Side-chain substitutions in a minibinder against an acyl-CoA synthetase

The starting design is a 90-residue minibinder that sits against an acyl-CoA synthetase from Actinomycetes, mainly through its second and third helices.

Target sequence: MADPTASTPSPAPTATARPVKTPDDSRVVLAHIMSEHDTNLYGTIHGGVMMKLIDDAAAAAAGRHADGPAVTVAVDRMSFLAPVRAGDLLSVEAALERAGRTSMTVGVRVTAERWNSAGPTTEVATAFLTFVAIDADGTPREVPALEVSLPGLS

Starting binder sequence: GYFDFDFDIEFPPGFLIESEADFKAFVKKGRKAAKKMGFDVTEEEMKEARKKALDFIKKSDGKISDDEEQQKSIAYGILFQALKLAARYQ

This is the structural model for those sequences.
């Protein structure tokens, strides 16, 4: 199983090093005004609506990084910090945190404000989800590396 | 502030998602936690999500890590995917 040449990598083809992207290269922001249709009988938002928005934003960011489809394989963290009501304007921001060989961890931050008046912006949810990039056959495939600034290291 | 998962699911020490007993206990707790947040999810949806997640992880990494935090993250991912299968908001 072990490659007898593994101690020294062979020269790659003339394609240079693995492609590199930054979190800003794939950042996604979705905006959504919550309507009465999105609410349960008590006037609060169905939790499924929130989870769909989080997943959509995260999948879009993962797809931008990977230049193709990706599937959710884990939720590393998810916190619901405040209630959401009809008439809230949600801002759902997703950005890559880490990239492995085929995997990506995407961070999501959701804020809410009233759509039609001045008022505070409130953080209502945060999440971290792990995706695996796939090819057309559904087989995991490699993604670009992620470049982030490292204070005082190197 | 940011901290651990909000689902408030208690995992036993040494939890393994591939263990049928551990998964059965997780399904019970996960469905209860989801219901507190307004979601209904079935055991069948949980089982389907588990099968898909484990298949993808094994294709990607060859095996599933025994690391406790990674096991918990996979379990939450399974619950999340099962909620999507429940199709309540589709």
């Amino acid at each position: 199983m072990a490659d007898p040449t593994a101690s020294t990598p062979s020269p790659a083809p003339t394609a240079t090093a693995r492609p590199v992207k930054t979190p800003d290269d794939s950042r996604v922001v979705l905006a959504h005004i919550m309507s009465e249709h999105d609410t349960n009988l008590y006037g609060t938002i169905h939790g499924g609506v929130m989870m769909k928005l989080i997943d959509d934003a995260a999948a879009a960011a993962a797809g931008r990084h990977a230049d193709g489809p990706a599937v959710t394989v884990a939720v590393d963290r998810m916190s619901f910090l405040a209630p959401v009501r009809a008439g809230d304007l949600l801002s759902v921001e997703a950005a890559l945190e880490r990239a492995g060989r085929t995997s990506m961890t995407v961070g999501v931050r959701v804020t809410a404000e009233r759509w039609n008046s001045a008022g505070p912006t409130t953080e209502v949810a945060t999440a971290f989800l792990t995706f695996v990039a796939i090819d057309a056959d559904g087989t995991p495939r490699e993604v670009p590396a992620l470049e982030v600034s490292l204070p005082g290291l190197s | 502030g940011y901290f651990d998962f909000d689902f408030d699911i208690e995992f036993p020490p040494g939890f393994l998602i591939e263990s049928e007993a551990d998964f059965k206990a997780f399904v019970k707790k996960g469905r209860k936690a989801a219901k507190k947040m307004g979601f209904d999810v079935t055991e069948e949806e949980m089982k389907e999500a588990r099968k898909k997640a484990l298949d993808f992880i094994k294709k990607s990494d060859g095996k599933i890590s025994d690391d406790e935090e990674q096991q918990k993250s996979i379990a939450y991912g399974i619950l999340f995917q099962a909620l999507k299968l429940a199709a309540r908001y589709q």

On binder helix 3, Ser73 makes a main-chain hydrogen bond with target Val75, Lys84 forms a salt bridge with target Asp55, and Tyr76, Phe80 and Leu83 cover the surface around target Met51 and Val75. Helix 2 lies against target Val71, Thr102 and Pro140, while binder loops reach target Gly48 and Met78. All structures and binding effects described here come from computational prediction, not from laboratory measurement. Each mutant is made from, and compared with, the best design so far, called the template.

(1) F56N replaces a helix 2 ring lying on target Val71 and Ile134, and G77I enlarges a helix 3 glycine that grazes target Val73, Ala74 and Val75. The sequence containing both is predicted to bind more loosely, and the template stays. No reliable placement emerges. Asparagine may cover the nonpolar patch poorly, or isoleucine may crowd the target strand.

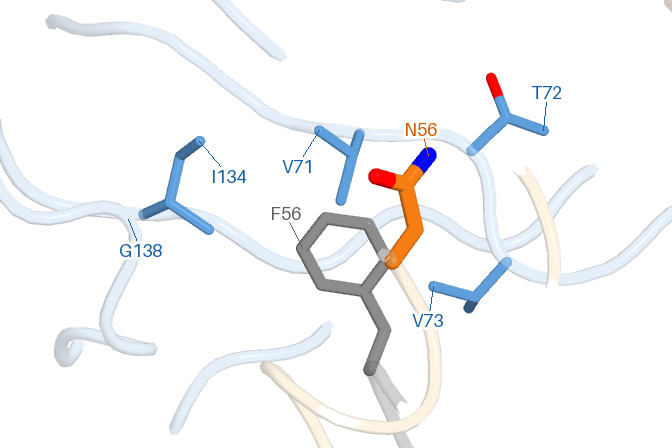
F56N beside target Val71, Val73 and Ile134, with the old side chain gray, the new one orange and target residues blue. Throughout, dashed lines are the polar contacts of just the one model drawn; the discussion ignores those that don't recur across predictions.

(2) D6S alters a loop residue in marginal contact with target Phe80, and R88T a helix 3 residue without a lasting contact. The modelled outcome leaves the complex essentially unchanged, and neither mutation is kept. Binder Ser6 only brushes target Arg77 and Thr88 remains free, suggesting that both positions are peripheral.

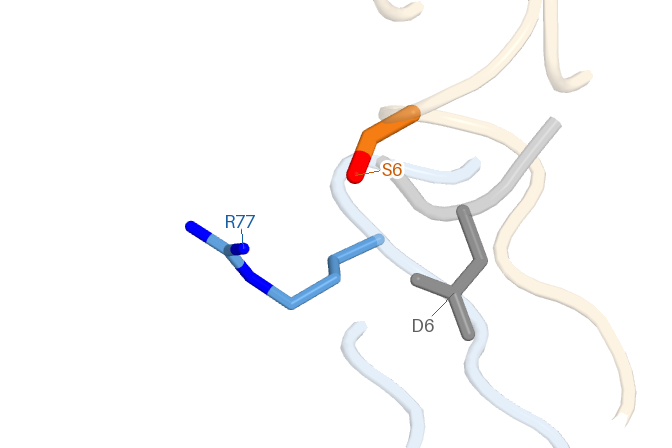
D6S near target Arg77, with the old binder laid onto the new pose.

(3) S60Q lengthens a helix 2 serine that hydrogen-bonds to target Arg101 and Thr102. F80H changes the helix 3 ring resting on target Met51, Asp55, Val75, Met78 and Leu129. With these swapped in, the binder is predicted to be weaker, and the pair is dropped. Its position is uncertain. Histidine may be too polar for this largely hydrophobic site, and glutamine may not reproduce the short serine's hydrogen bonding.

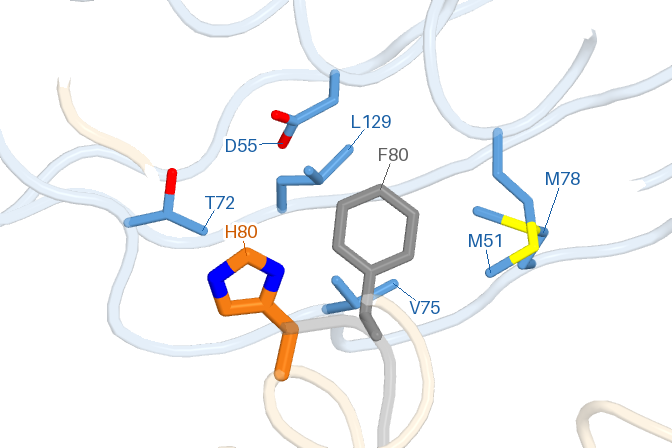
F80H among target Met51, Asp55, Val75, Met78 and Leu129.

(4) F56I and F80L make two binder rings aliphatic, the first lying on target Val71 and Ile134 and the second in the site around target Met51 and Val75. The sequence containing them is predicted to bind far more tightly and becomes the template. Ile56 meets target Val71 and Val132, while Leu80 keeps target Met51, Asp55 and Val75 but gives up Met78 and Leu129. Smaller hydrophobic side chains may let the helices settle better, although neither mutation can be credited separately.

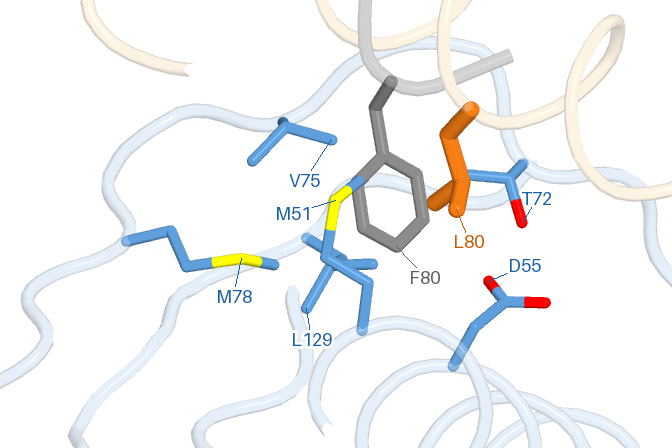
F80L among target Met51, Asp55, Val75, Met78 and Leu129.

(5) F5Q removes a loop ring that leans on target Phe80, and I56F returns phenylalanine to the position touching target Val71 and Val132. The computed outcome is a strongly destabilized complex, so the template is retained. Gln5 finds no stable partner, and Phe56 again meets target Val71 and Ile134. The loop probably loses a hydrophobic anchor, and the reversion may also undo part of the earlier gain.

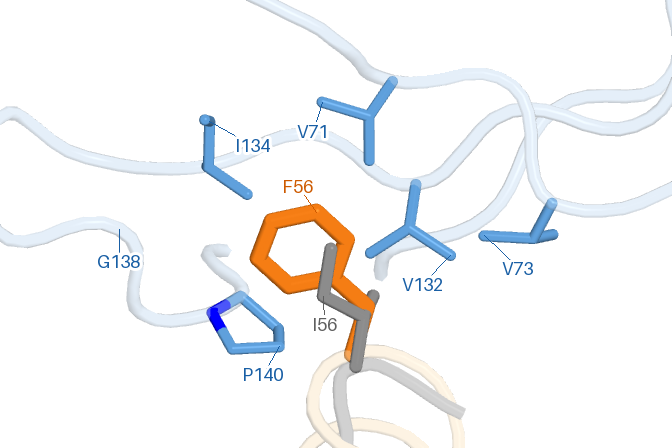
I56F beside target Val71, Val132 and Ile134.

(6) A25E in helix 1 and R50A in helix 2 change residues with no persistent target contact. Swapping them in gives a weaker predicted binder, which is set aside. Neither new residue engages the target, yet the binder shifts. Its Met37 gains a main-chain hydrogen bond with target Gly48, its Lys52 reaches target Val71, and its Ser60 loses the bond to target Thr102. Direct contacts at the mutated positions do not explain this; an effect on the binder's own fold is possible.

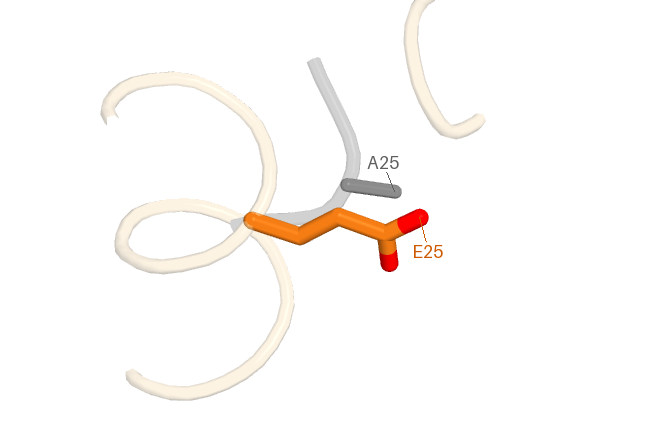
A25E, with no target residue near enough to be drawn.

(7) F39D puts a charge in place of a loop ring lying over target Gly48, and I74L reshapes a helix 3 residue that skims target Val73 and Ala74. The sequence containing the pair is expected to bind much more loosely and is not kept. It cannot be placed with confidence. Glycine exposes a flat stretch of backbone that suits a ring, whereas a carboxylate is costly to bury, so F39D is a plausible cause, though I74L may contribute.

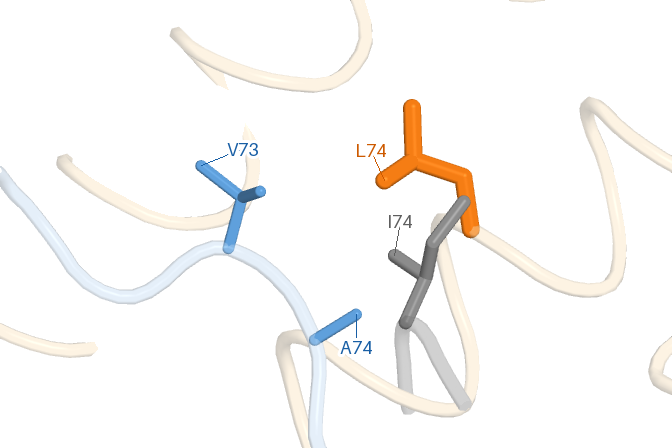
I74L near target Val73 and Ala74, with the mutant laid onto the template's pose.

(8) I56W enlarges the residue on target Val71 and Val132, and Q81S shortens a helix 3 glutamine hydrogen-bonded to target Thr72. The predicted outcome is a complex of about the same stability, and the template stands. Trp56 covers target Val71 and Val73, Ser81 scarcely reaches target Thr72, and binder Ser60 gains contact with target Val132. Position 56 apparently has room for a large ring, so size alone is unlikely to count against phenylalanine. A gain and a loss could also be cancelling here.

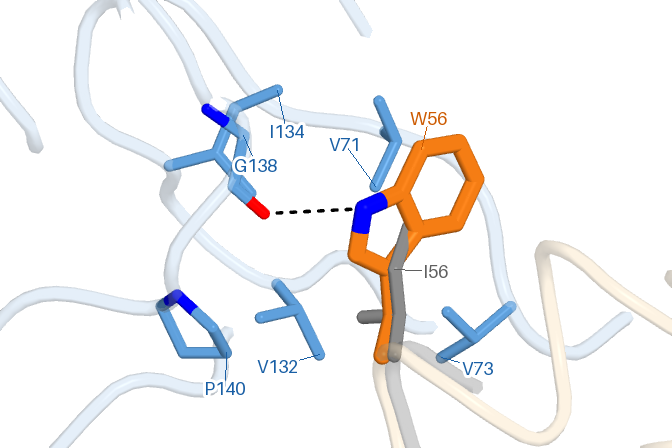
I56W beside target Val71, Val73 and Val132.

(9) F3A trims a loop ring touching target Gly47 and Phe80, and L80S replaces the leucine on target Met51, Asp55 and Val75. With both swapped in, the binder ends up far weaker in the prediction and is discarded. Ala3 loses contact, while Ser80 hydrogen-bonds to target Asp55. The binder moves, bringing its Gln81 onto target Val71 but parting its Phe39 from target Gly48 and its Ser60 from target Pro140. New polar contacts seem a poor exchange for the lost hydrophobic packing.

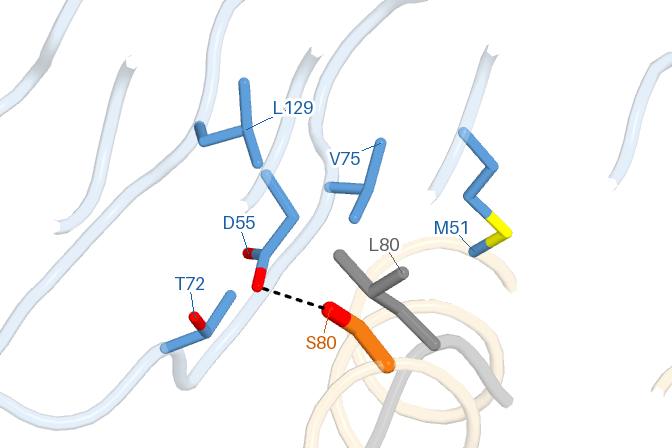
L80S among target Met51, Asp55 and Val75.

(10) F39L changes the ring over target Gly48, and S73Q lengthens the serine whose main chain bonds to target Val75. The sequence containing these is modelled as binding far more loosely, leaving the template in place. No dependable pose is obtained. Leucine may match the flat glycine surface poorly, or glutamine may not fit where the two backbones approach closely.

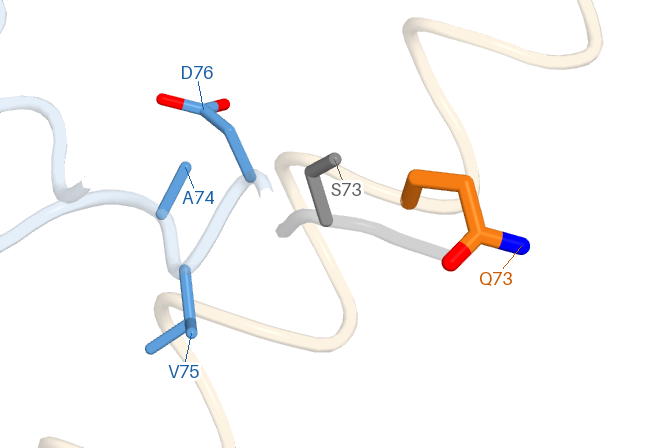
S73Q near target Ala74, Val75 and Asp76, with the mutant laid onto the template's pose.

(11) K59A removes a helix 2 side chain resting on target Pro140, and Q81S shortens the partner of target Thr72. The computed outcome is a greatly destabilized complex, and the mutant is dropped. Its new contacts cannot be assigned reliably. Because Q81S is tolerated alongside I56W, suspicion falls on losing the lysine's aliphatic stem against the proline, although K59A is not tested alone.

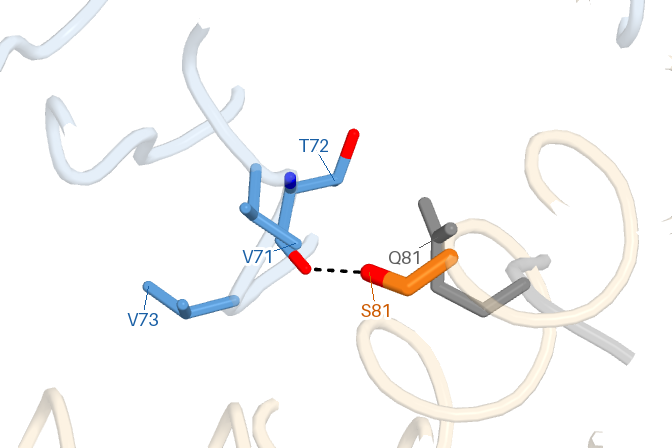
Q81S beside target Val71, Thr72 and Val73.

(12) S73K replaces the serine bonded to the main chain of target Val75, and Q81S again alters the glutamine at target Thr72. Swapping them in yields a much weaker predicted binder, so the template holds. Lys73 keeps the main-chain bond and lies against target Asp76, but Ser81 hardly meets target Thr72 and binder Ser60 loses its bond to target Thr102. A long side chain at position 73 may disturb the binder's seating despite the neighbouring acid, perhaps compounding the loss of Gln81.

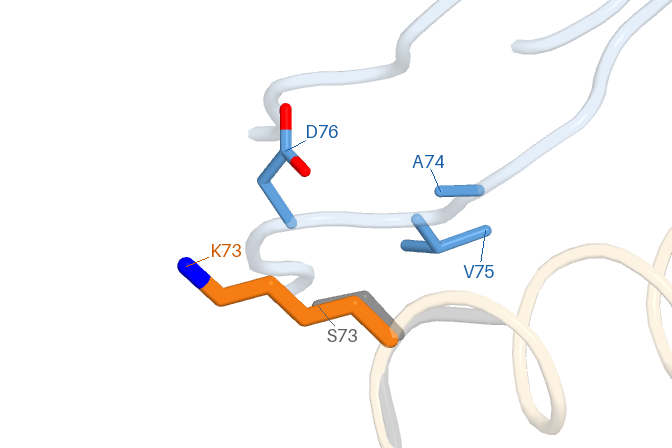
S73K beside target Ala74, Val75 and Asp76.

(13) Y2V changes a loop tyrosine that brushes target Pro83, and Y76M a helix 3 tyrosine lying on target Val75. The sequence containing both is predicted to bind with about unchanged tightness and is not adopted. Val2 makes no lasting contact, while Met76 still covers target Val75. That contact seems to need nonpolar surface more than an aromatic ring.

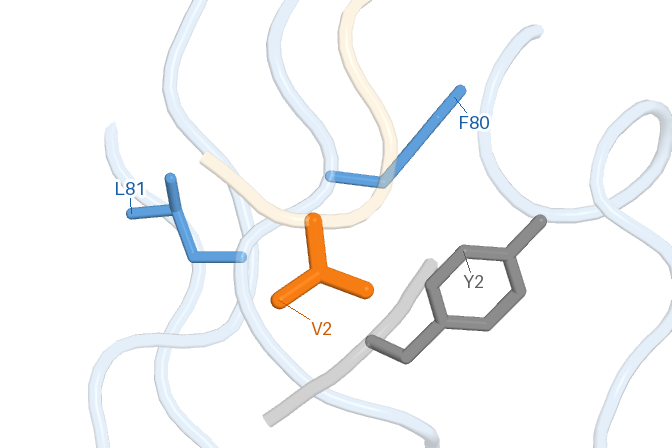
Y2V near target Phe80 and Leu81, with the old binder laid onto the new pose.

(14) A53T enlarges a helix 2 alanine with no regular target contact, and L83M changes the helix 3 leucine on target Met51. The modelled outcome is a more stable complex, and this mutant becomes the template. Thr53 reaches target Val73, Met83 stays on target Met51, and binder Gln81 now bonds to the backbone of target Thr72. Threonine may fill a small gap and flexible methionine may fit its neighbour better, but their shares cannot be separated.

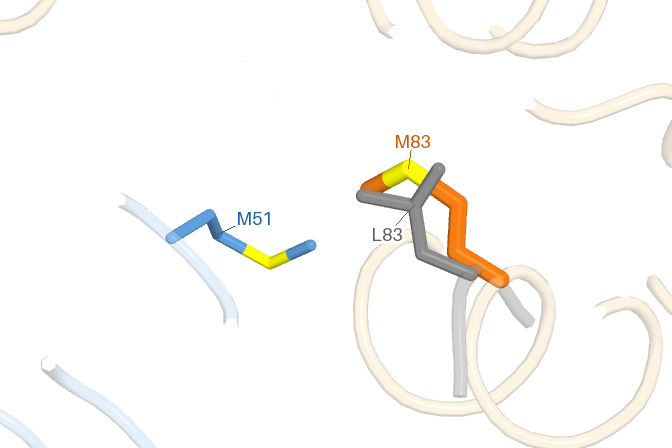
L83M beside target Met51.

(15) Y2A truncates the loop tyrosine, which in this template rests on target Arg77, and I74P places proline where helix 3 lightly touches target Val73 and Ala74. With these swapped in, the binder is expected to be far weaker, and neither is kept. No trustworthy pose results. Proline lacks an amide hydrogen and may distort the backbone beside binder Ser73, and losing the tyrosine contact may add to the cost.

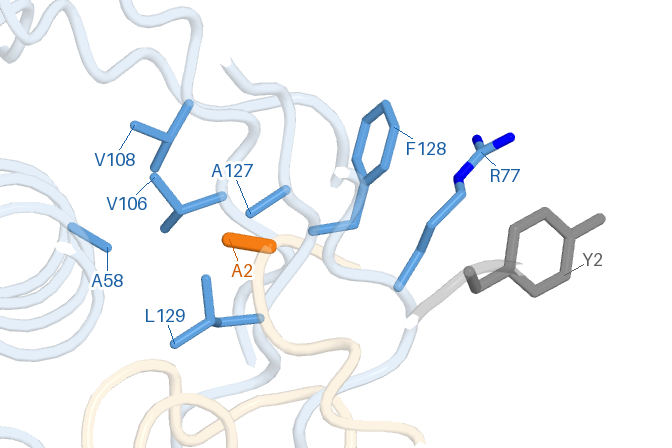
Y2A with target Arg77, Ala127, Phe128 and Leu129, the mutant being laid onto the template's pose.

The best design overall is mutant 14, which carries A53T, F56I, F80L and L83M. It is predicted to bind far more tightly than the start, and its interface is modelled with confidence.

Final binder sequence: GYFDFDFDIEFPPGFLIESEADFKAFVKKGRKAAKKMGFDVTEEEMKEARKKTLDIIKKSDGKISDDEEQQKSIAYGILLQAMKLAARYQ

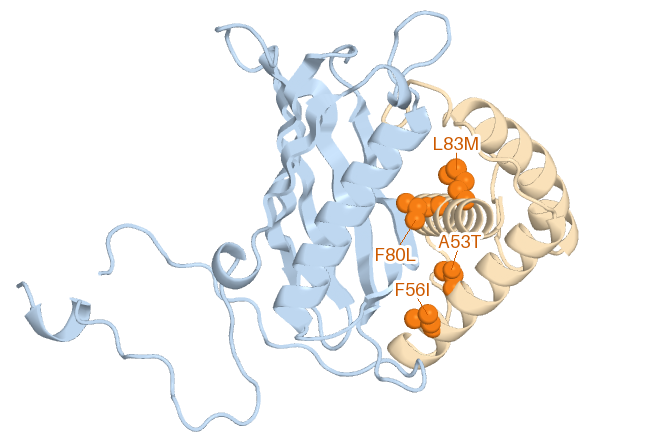
The final complex, with the target pale blue, the binder pale orange and the side chains that differ from the start as orange spheres.

The predictions favor a binder that covers two largely hydrophobic areas of this target. On helix 2, Thr53, Ile56 and Ile57 supply branched side chains for target Val71, Val73 and Val132. On helix 3, aliphatic Leu80, flexible Met83 and tyrosine or methionine at position 76 cover target Met51 and Val75. Binder Met37 and aromatic Phe39 extend this cover to target Gly48, and binder Lys59 lends its long stem to target Pro140. Polar links surround the packing, from binder Ser60 to target Thr102, Ser73 to the backbone of target Val75, Gln81 to the backbone of target Thr72, and Lys84 to target Asp55.

Since the mutations come in pairs, the cautions are inferences. The predictions disfavor mutants with small polar residues at binder positions 56 or 80, histidine at 80, long side chains at 73, proline at 74 or bulk at 77, as well as those that lose Lys59 or the loop rings at 3, 5 and 39. Even positions away from the interface, such as 25 and 50, cannot be assumed free to change.